Mutating a minibinder against a STAS/SEC14 domain-containing protein

The starting design was a helical minibinder of 83 residues, modelled against a STAS/SEC14 domain-containing protein from Bacillales. All structures and binding effects described here come from computation rather than experiment.

Target: MSKQNISTTVSGDLIVTHLIGKINTDDVNEWFHGFEHACQQFISENRKYKLLVDRKGYTPDHFSVQKAWKDKFFNETLLNHSKAIAFLLEEGEIMNYLQQSNTKKSVNFFDNYEQALIWLNEYSI

Starting design: SEAEKILKKLVEEGLLTEKQAKRLAKLLEDFFDLEIIRLFAEFVIATKKNGGKPPKKIGKNFQDKETIYMIYLEYRKIVKEDQ

In silico complex, binder last:
Amino acid sequence: MSKQNISTTVSGDLIVTHLIGKINTDDVNEWFHGFEHACQQFISENRKYKLLVDRKGYTPDHFSVQKAWKDKFFNETLLNHSKAIAFLLEEGEIMNYLQQSNTKKSVNFFDNYEQALIWLNEYSI
Amino acid sequence: SEAEKILKKLVEEGLLTEKQAKRLAKLLEDFFDLEIIRLFAEFVIATKKNGGKPPKKIGKNFQDKETIYMIYLEYRKIVKEDQ
């Protein structure tokens, strides 16, 4: 079981956010406050960001946690200010399915942090 | 419940018992809208028709796909527990 990591950092136009470990709904709310704050810096200036969303080791306690994540992250305003999103996930059935079924060029899935960063840096559209 | 009515499609296909459908409905109905539960039911039926291979075209976006797959893992756990 991964050690819990809830953090968000900004570097240039890149936001790196972590939601990792055993997570309850309070943890999702804590995560979202930091994540939204970072996004608001760009949104208030009508600027777009690139996202590295690190959920490699994300272990929700209950389906209510997955609902909370979905409701917070998949927010139209936040997504409209996103240029590209790299999701960092554990290797496995969920990641494989998301990779195989993905149709959005601005979204990609990785199990390797440096590969996600390379893809985000090279993303131009 | 409306979630239970949707999951009865899986009972009719022999993919859940009525008891399992009630159990799964209770796990989902307070947290997910009926469209997600409906898409999940379609996912399971399509996966059976594909010889156990999940369909690539389900839901509108990756958020639906991740959620549906997580529900599918819970479904497989429930079915396995009764064997």

The binder laid its fourth helix between two helical stretches of the target, one carrying F63, Q66 and K70, the other E93, I94, Y97 and S101. Along that helix, binder F62 reached target F74, F87, V107 and F109, while K65 and Y69 lay against target Y97. Binder E66 and R76 formed salt bridges with target R55 and E93, respectively. At one edge, binder L28, F32, I71 and E74 surrounded target F63; at the other, binder F43 and P54 rested on target Y97.

1. T67S with R76Y, both in helix 4, was predicted to weaken binding greatly relative to the starting design. Binder T67 had only grazed target Q66 and K70, whereas R76 had paired with target E93. The variant could not be placed reliably on the target. Loss of the charge pair is a plausible cause, though the two mutations were not separated.

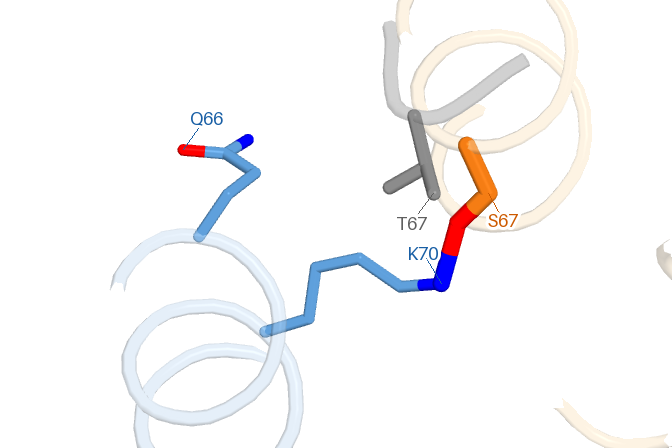
T67S near target Q66 and K70, with the old side chain gray, the new one orange and target residues blue. Dashes in these pictures mark polar contacts in a single prediction; some don't hold up in repeat predictions, and the text doesn't count them.

2. L27H in helix 2, together with M70Y in helix 4, was predicted to be neutral, so the starting design stayed. The histidine only brushed target H62 and F63. The tyrosine extended the methionine's contact with target Q66 to P60 and I94. Elsewhere, binder E66 gained a hydrogen bond to target W69, but K65 lost its bond to the target S101 backbone and F62 left target F74. Gains and losses may have cancelled.

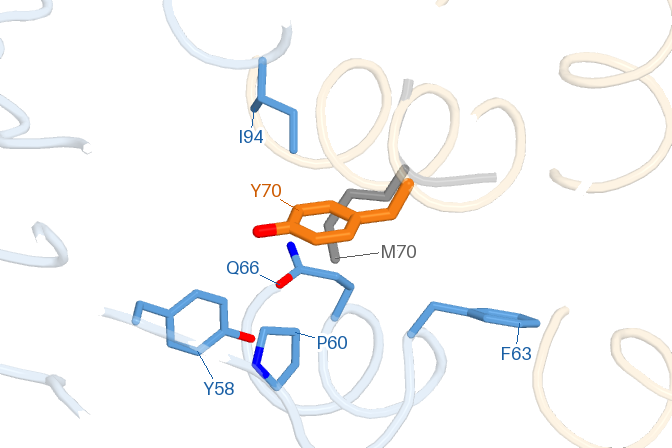
M70Y with target Y58, P60, F63, Q66 and I94.

3. I36V in helix 3 and E74F in helix 4 left predicted binding essentially unchanged and were not kept. Either side chain at 36 lay just within reach of target K70. The phenylalanine leaned on target F63 as the glutamate had, and binder M70 picked up target P60. Offering F63 an aromatic partner brought no evident advantage in this pair.

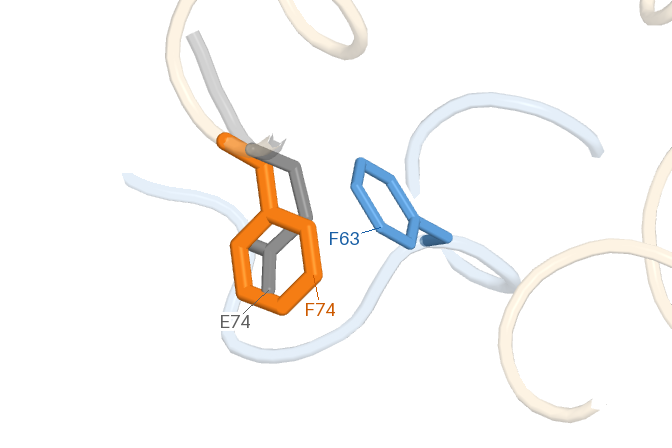
E74F beside target F63.

4. The helix 4 pair M70T and L73F underperformed the starting design in silico. Residue 70 moved from target Q66 to F63, and the larger ring at 73 touched target E93 as well as I94. Binder E66 lost its hydrogen bond to target Q66, and I71 came off target F63. A short, branched threonine may fill the methionine's space poorly, but the phenylalanine could also have disturbed the fit.

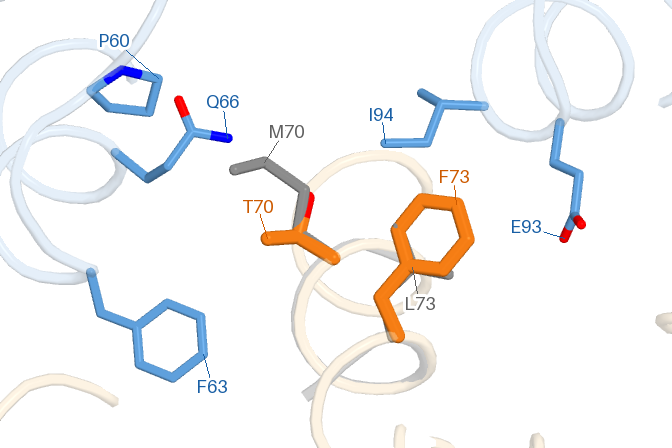
M70T and L73F with target P60, F63, Q66, E93 and I94.

5. Y69L with M70L, neighbours in helix 4, was predicted to be strongly deleterious. Leucine at 69 still met target I94 and Y97 but gave up both the tyrosine's packing on target E93 and its hydrogen bond there. Leucine at 70 added target I94, and target L98 exchanged binder E66 for K65. Hydrophobic contact apparently could not replace the tyrosine's polar link, although either mutation might have contributed.

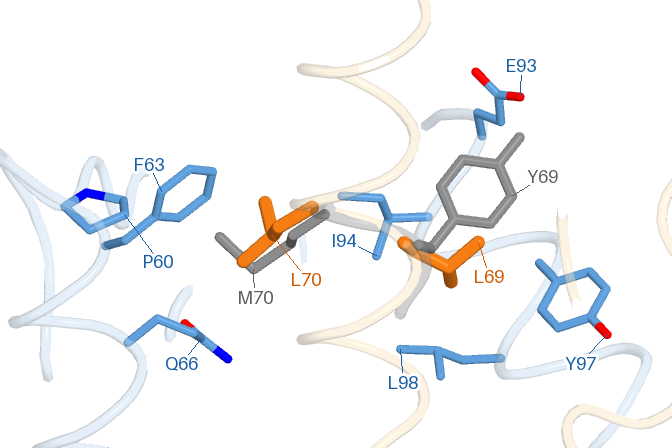
Y69L and M70L with target P60, F63, Q66, E93, I94, Y97 and L98.

6. F62A with K65R, both early in helix 4, was predicted to strengthen binding, and this became the best design so far. Alanine surrendered the ring's packing against target F74, F87, V107 and F109, leaving light contact with L98 and F109. Arginine stayed against target Y97 and S101 and hydrogen-bonded to S101, whose backbone the lysine had bonded. The guanidinium may suit that site better, or removing the ring may have let the helix settle; the pair cannot distinguish these.

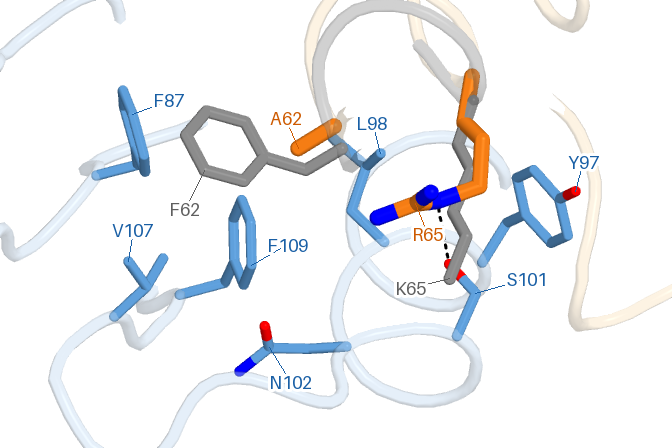
K65R and F62A with target F87, Y97, L98, S101, N102, V107 and F109.

7. I36Q in helix 3, combined with the loop mutation P55Y, underperformed the best design so far in silico. Glutamine reached weakly toward target K70, where the isoleucine now had no stable contact, and residue 55 kept its backbone hydrogen bond to target Y97. However, binder T67 lost a hydrogen bond to target Q66, and I71 slipped off target F63. Removing proline may have loosened the loop, though the contacts do not establish that.

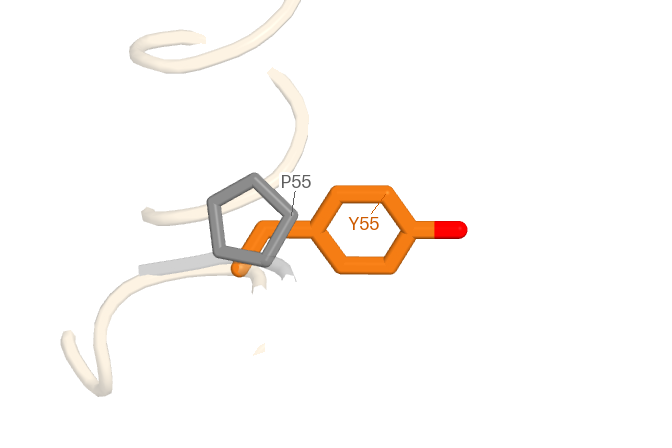
P55Y, with no target residue near enough to be drawn.

8. For A62I with Y69E in helix 4, the prediction was much weaker binding. No dependable complex emerged. Isoleucine replaced an alanine that had skimmed target L98 and F109, while glutamate removed the ring lying on target I94 and Y97. It also put a negative charge where the tyrosine had bonded to target E93, which would be expected to repel.

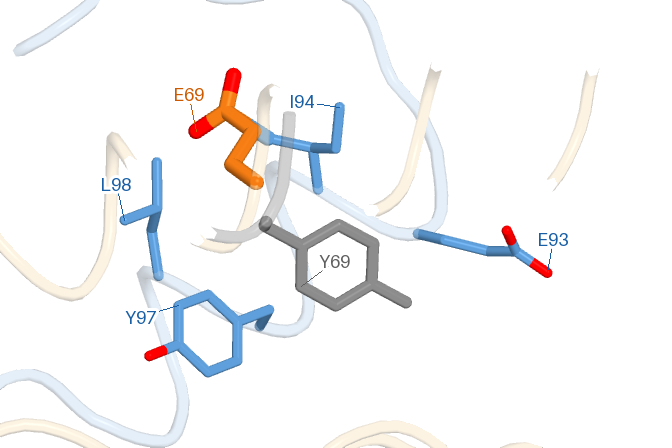
Y69E with target E93, I94, Y97 and L98.

9. Y69R alone was predicted to be strongly deleterious, and its position on the target was uncertain. Arginine could in principle pair with target E93, but a complementary charge was evidently insufficient. This part of the target probably needs both features of tyrosine: a flat ring against I94 and Y97, and a hydroxyl for E93.

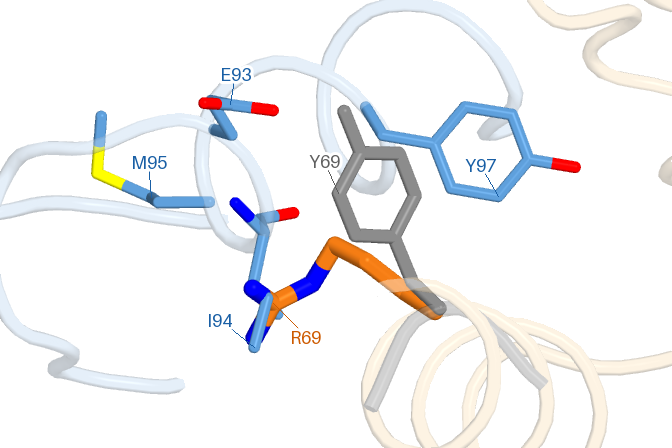
Y69R, laid onto the earlier design's pose, with target E93, I94, M95 and Y97.

10. R76Q, late in helix 4, was predicted to weaken binding sharply. The salt bridge to target E93 disappeared, and the shorter, uncharged glutamine found no lasting partner. As a single mutation, it suggests that the arginine's charge and reach matter, and that polarity alone will not do.

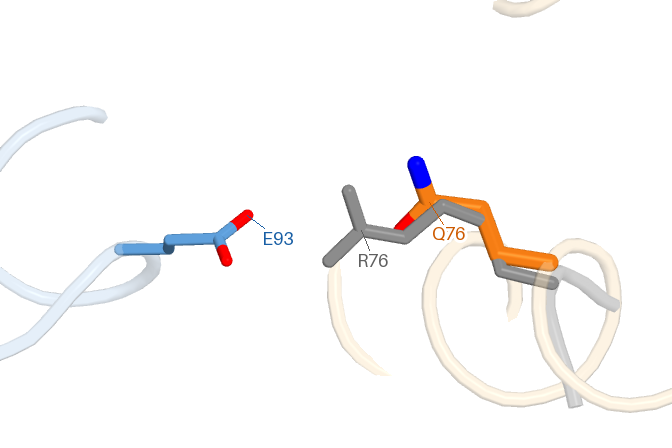
R76Q near target E93.

11. A62W was predicted to be neutral, and alanine was retained. Tryptophan reached from helix 4 to target F73, F87 and F109, far more contact than alanine made, while binder T67 lost its hydrogen bond to target Q66. The hydrophobic patch thus had room for a large ring, but filling it gave no net benefit.

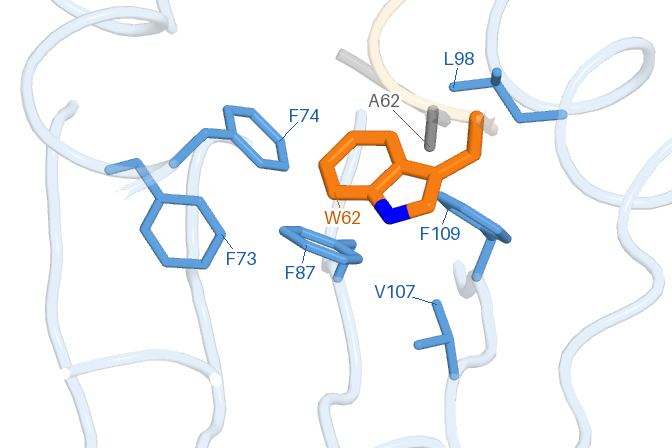
A62W with target F73, F74, F87, L98, V107 and F109.

12. F31R, in the loop after helix 2, together with Y69L underperformed badly in silico. Arginine kept the phenylalanine's contact with target H62 but not S64. Leucine held only target Y97, losing I94 and the hydrogen bond to E93, and binder K56 left target S101. This fitted the earlier losses on replacing Y69, but left the effect of F31R unresolved.

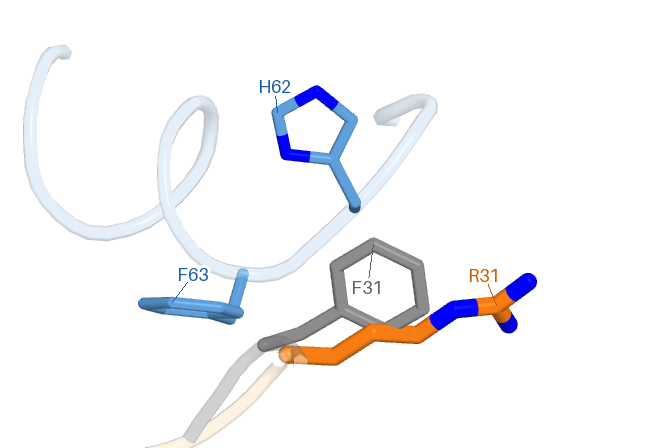
F31R with target H62 and F63, the old binder laid onto the new pose.

13. A62I on its own was predicted to weaken binding greatly. Isoleucine packed against target F74 and F109, while binder K56 came away from target S101. Size alone cannot explain this, since tryptophan was tolerated. Branching close to the backbone may have fitted poorly at the start of helix 4 and shifted the neighbouring loop.

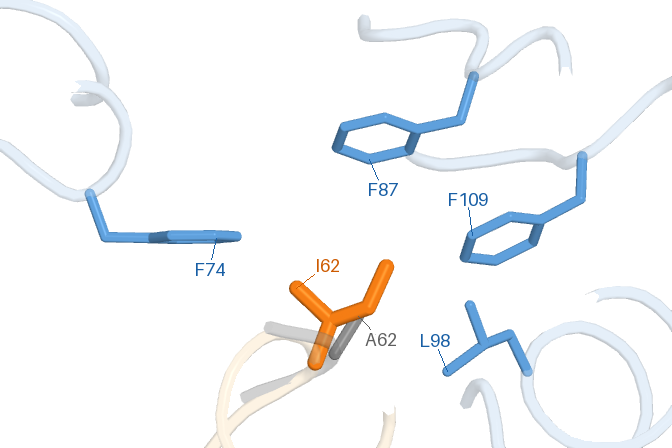
A62I with target F74, F87, L98 and F109.

14. I36D in helix 3 made no appreciable difference to predicted binding and was not carried forward. Aspartate formed a salt bridge with target K70, where isoleucine had no regular partner. Binder D33 also paired with target K67, and M70 replaced I71 against target F63. Charge pairs at the rim may gain little because water competes for them.

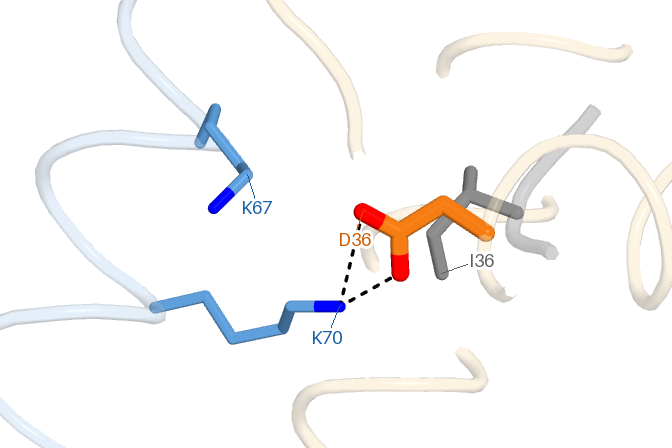
I36D with target K67 and K70.

15. R65M in helix 4 was predicted to be strongly deleterious. Methionine preserved the packing on target Y97 and S101 but lost the hydrogen bond to S101. Binder K56 traded its packing on that serine for a backbone hydrogen bond, and T67 lost its bond to target Q66. Since lysine and arginine both bonded to S101, position 65 seems to need a charged, hydrogen-bonding tip as well as length.

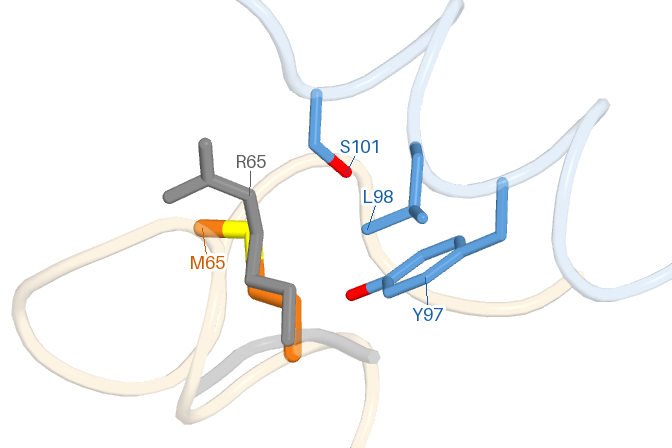
R65M with target Y97, L98 and S101.

16. I36V with E74S was predicted to weaken binding. Neither residue at 36 held a consistent contact, while serine in helix 4 scarcely reached target F63, on which the glutamate had rested. I36V had been neutral alongside E74F, albeit in the starting design, so the shortened side chain at 74 is the likelier cause.

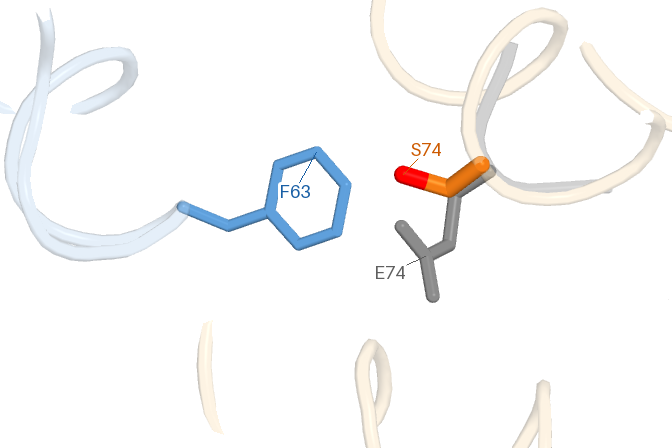
E74S near target F63.

17. L27K in helix 2 outperformed the best design so far in silico and took its place. Leucine had only grazed target F63; with lysine, the position made a backbone hydrogen bond to target H62. Binder F31 left H62, while Q63 gained hydrogen bonds to target R55 and W69 and packed on W69. The benefit may have come from a reseating of the binder, since the lysine's charge had no evident target partner.

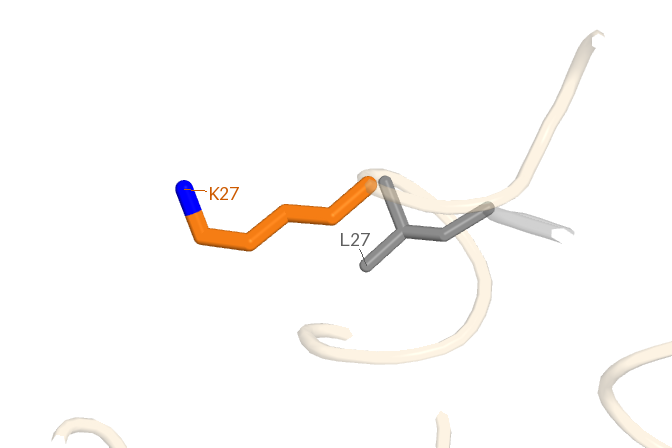
L27K, with no target residue close enough to be shown.

18. F31R with R76N was predicted to weaken binding severely. In the loop, arginine exchanged packing on target F63 for contact with H62 and S64, including a hydrogen bond to H62. Asparagine in helix 4 lost the salt bridge to target E93. Binder Q63 also lost its bonds to target R55 and W69, and K56 left target Q100. Given R76Q, the missing bridge could suffice to explain the result.

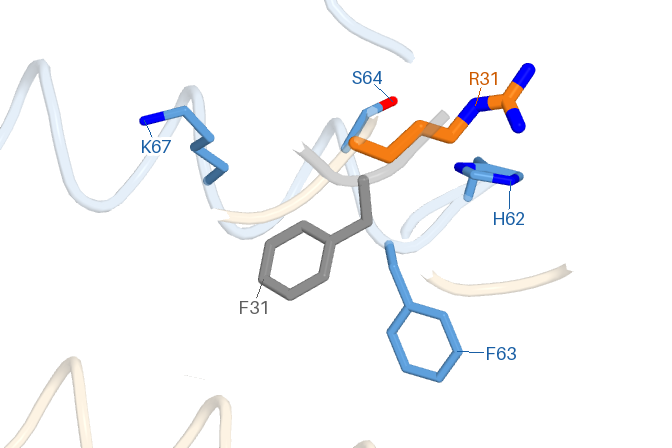
F31R with target H62, F63, S64 and K67.

19. E66K, in the middle of helix 4, was predicted to be highly deleterious, and no reliable binding arrangement was found. The glutamate had formed a salt bridge with target R55, hydrogen-bonded to target Q66 and packed on target L98. Reversing its charge probably replaced a sheltered attraction to R55 with repulsion.

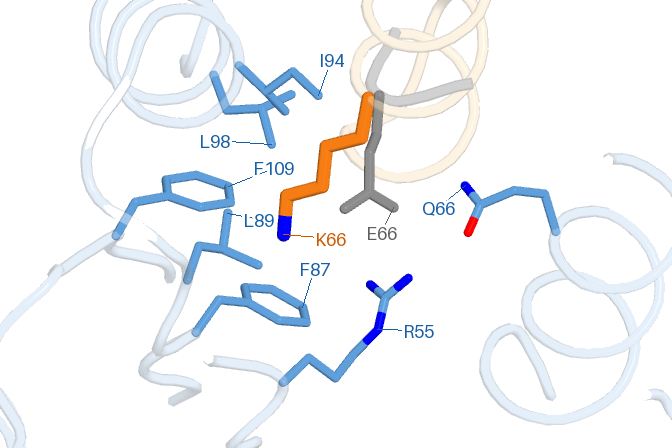
E66K, laid onto the earlier design's pose, with target R55, Q66, F87, L89, I94, L98 and F109.

The best design overall was variant 17, carrying L27K, F62A and K65R. It had a confidently modelled interface and far outperformed the starting design in silico.

Final design: SEAEKILKKLVEEGLLTEKQAKRLAKKLEDFFDLEIIRLFAEFVIATKKNGGKPPKKIGKNAQDRETIYMIYLEYRKIVKEDQ

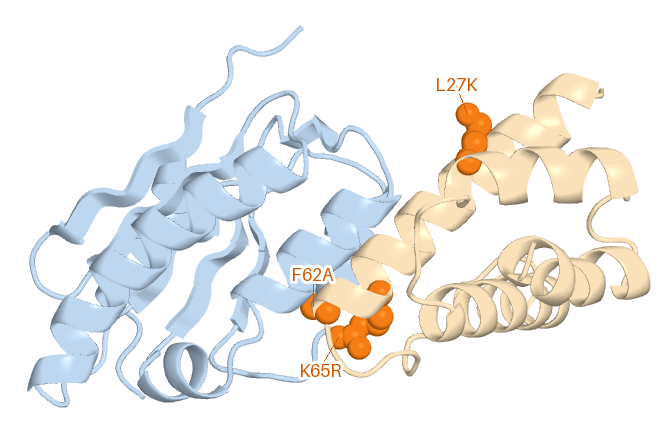
The final complex, with the target pale blue, the binder pale orange and side chains that differ from the start as orange spheres.

The predictions favor a binder whose fourth helix combines packing with well-placed polar groups: glutamate at 66 for target R55, tyrosine at 69 for target E93, I94 and Y97, arginine at 76 for E93, and arginine at 65 for Y97 and S101. They also favor lysine at binder 27, perhaps indirectly, and appear to prefer a side chain at 74 long enough to reach target F63. Alanine sufficed at binder 62, and tryptophan did about as well.

The changes to avoid, on these predictions, are reversing the charge at binder 66, removing it at 65 or 76, replacing the tyrosine at 69, and putting isoleucine at 62. Extra aromatic contact or an added salt bridge at the rim did not by itself improve predicted binding.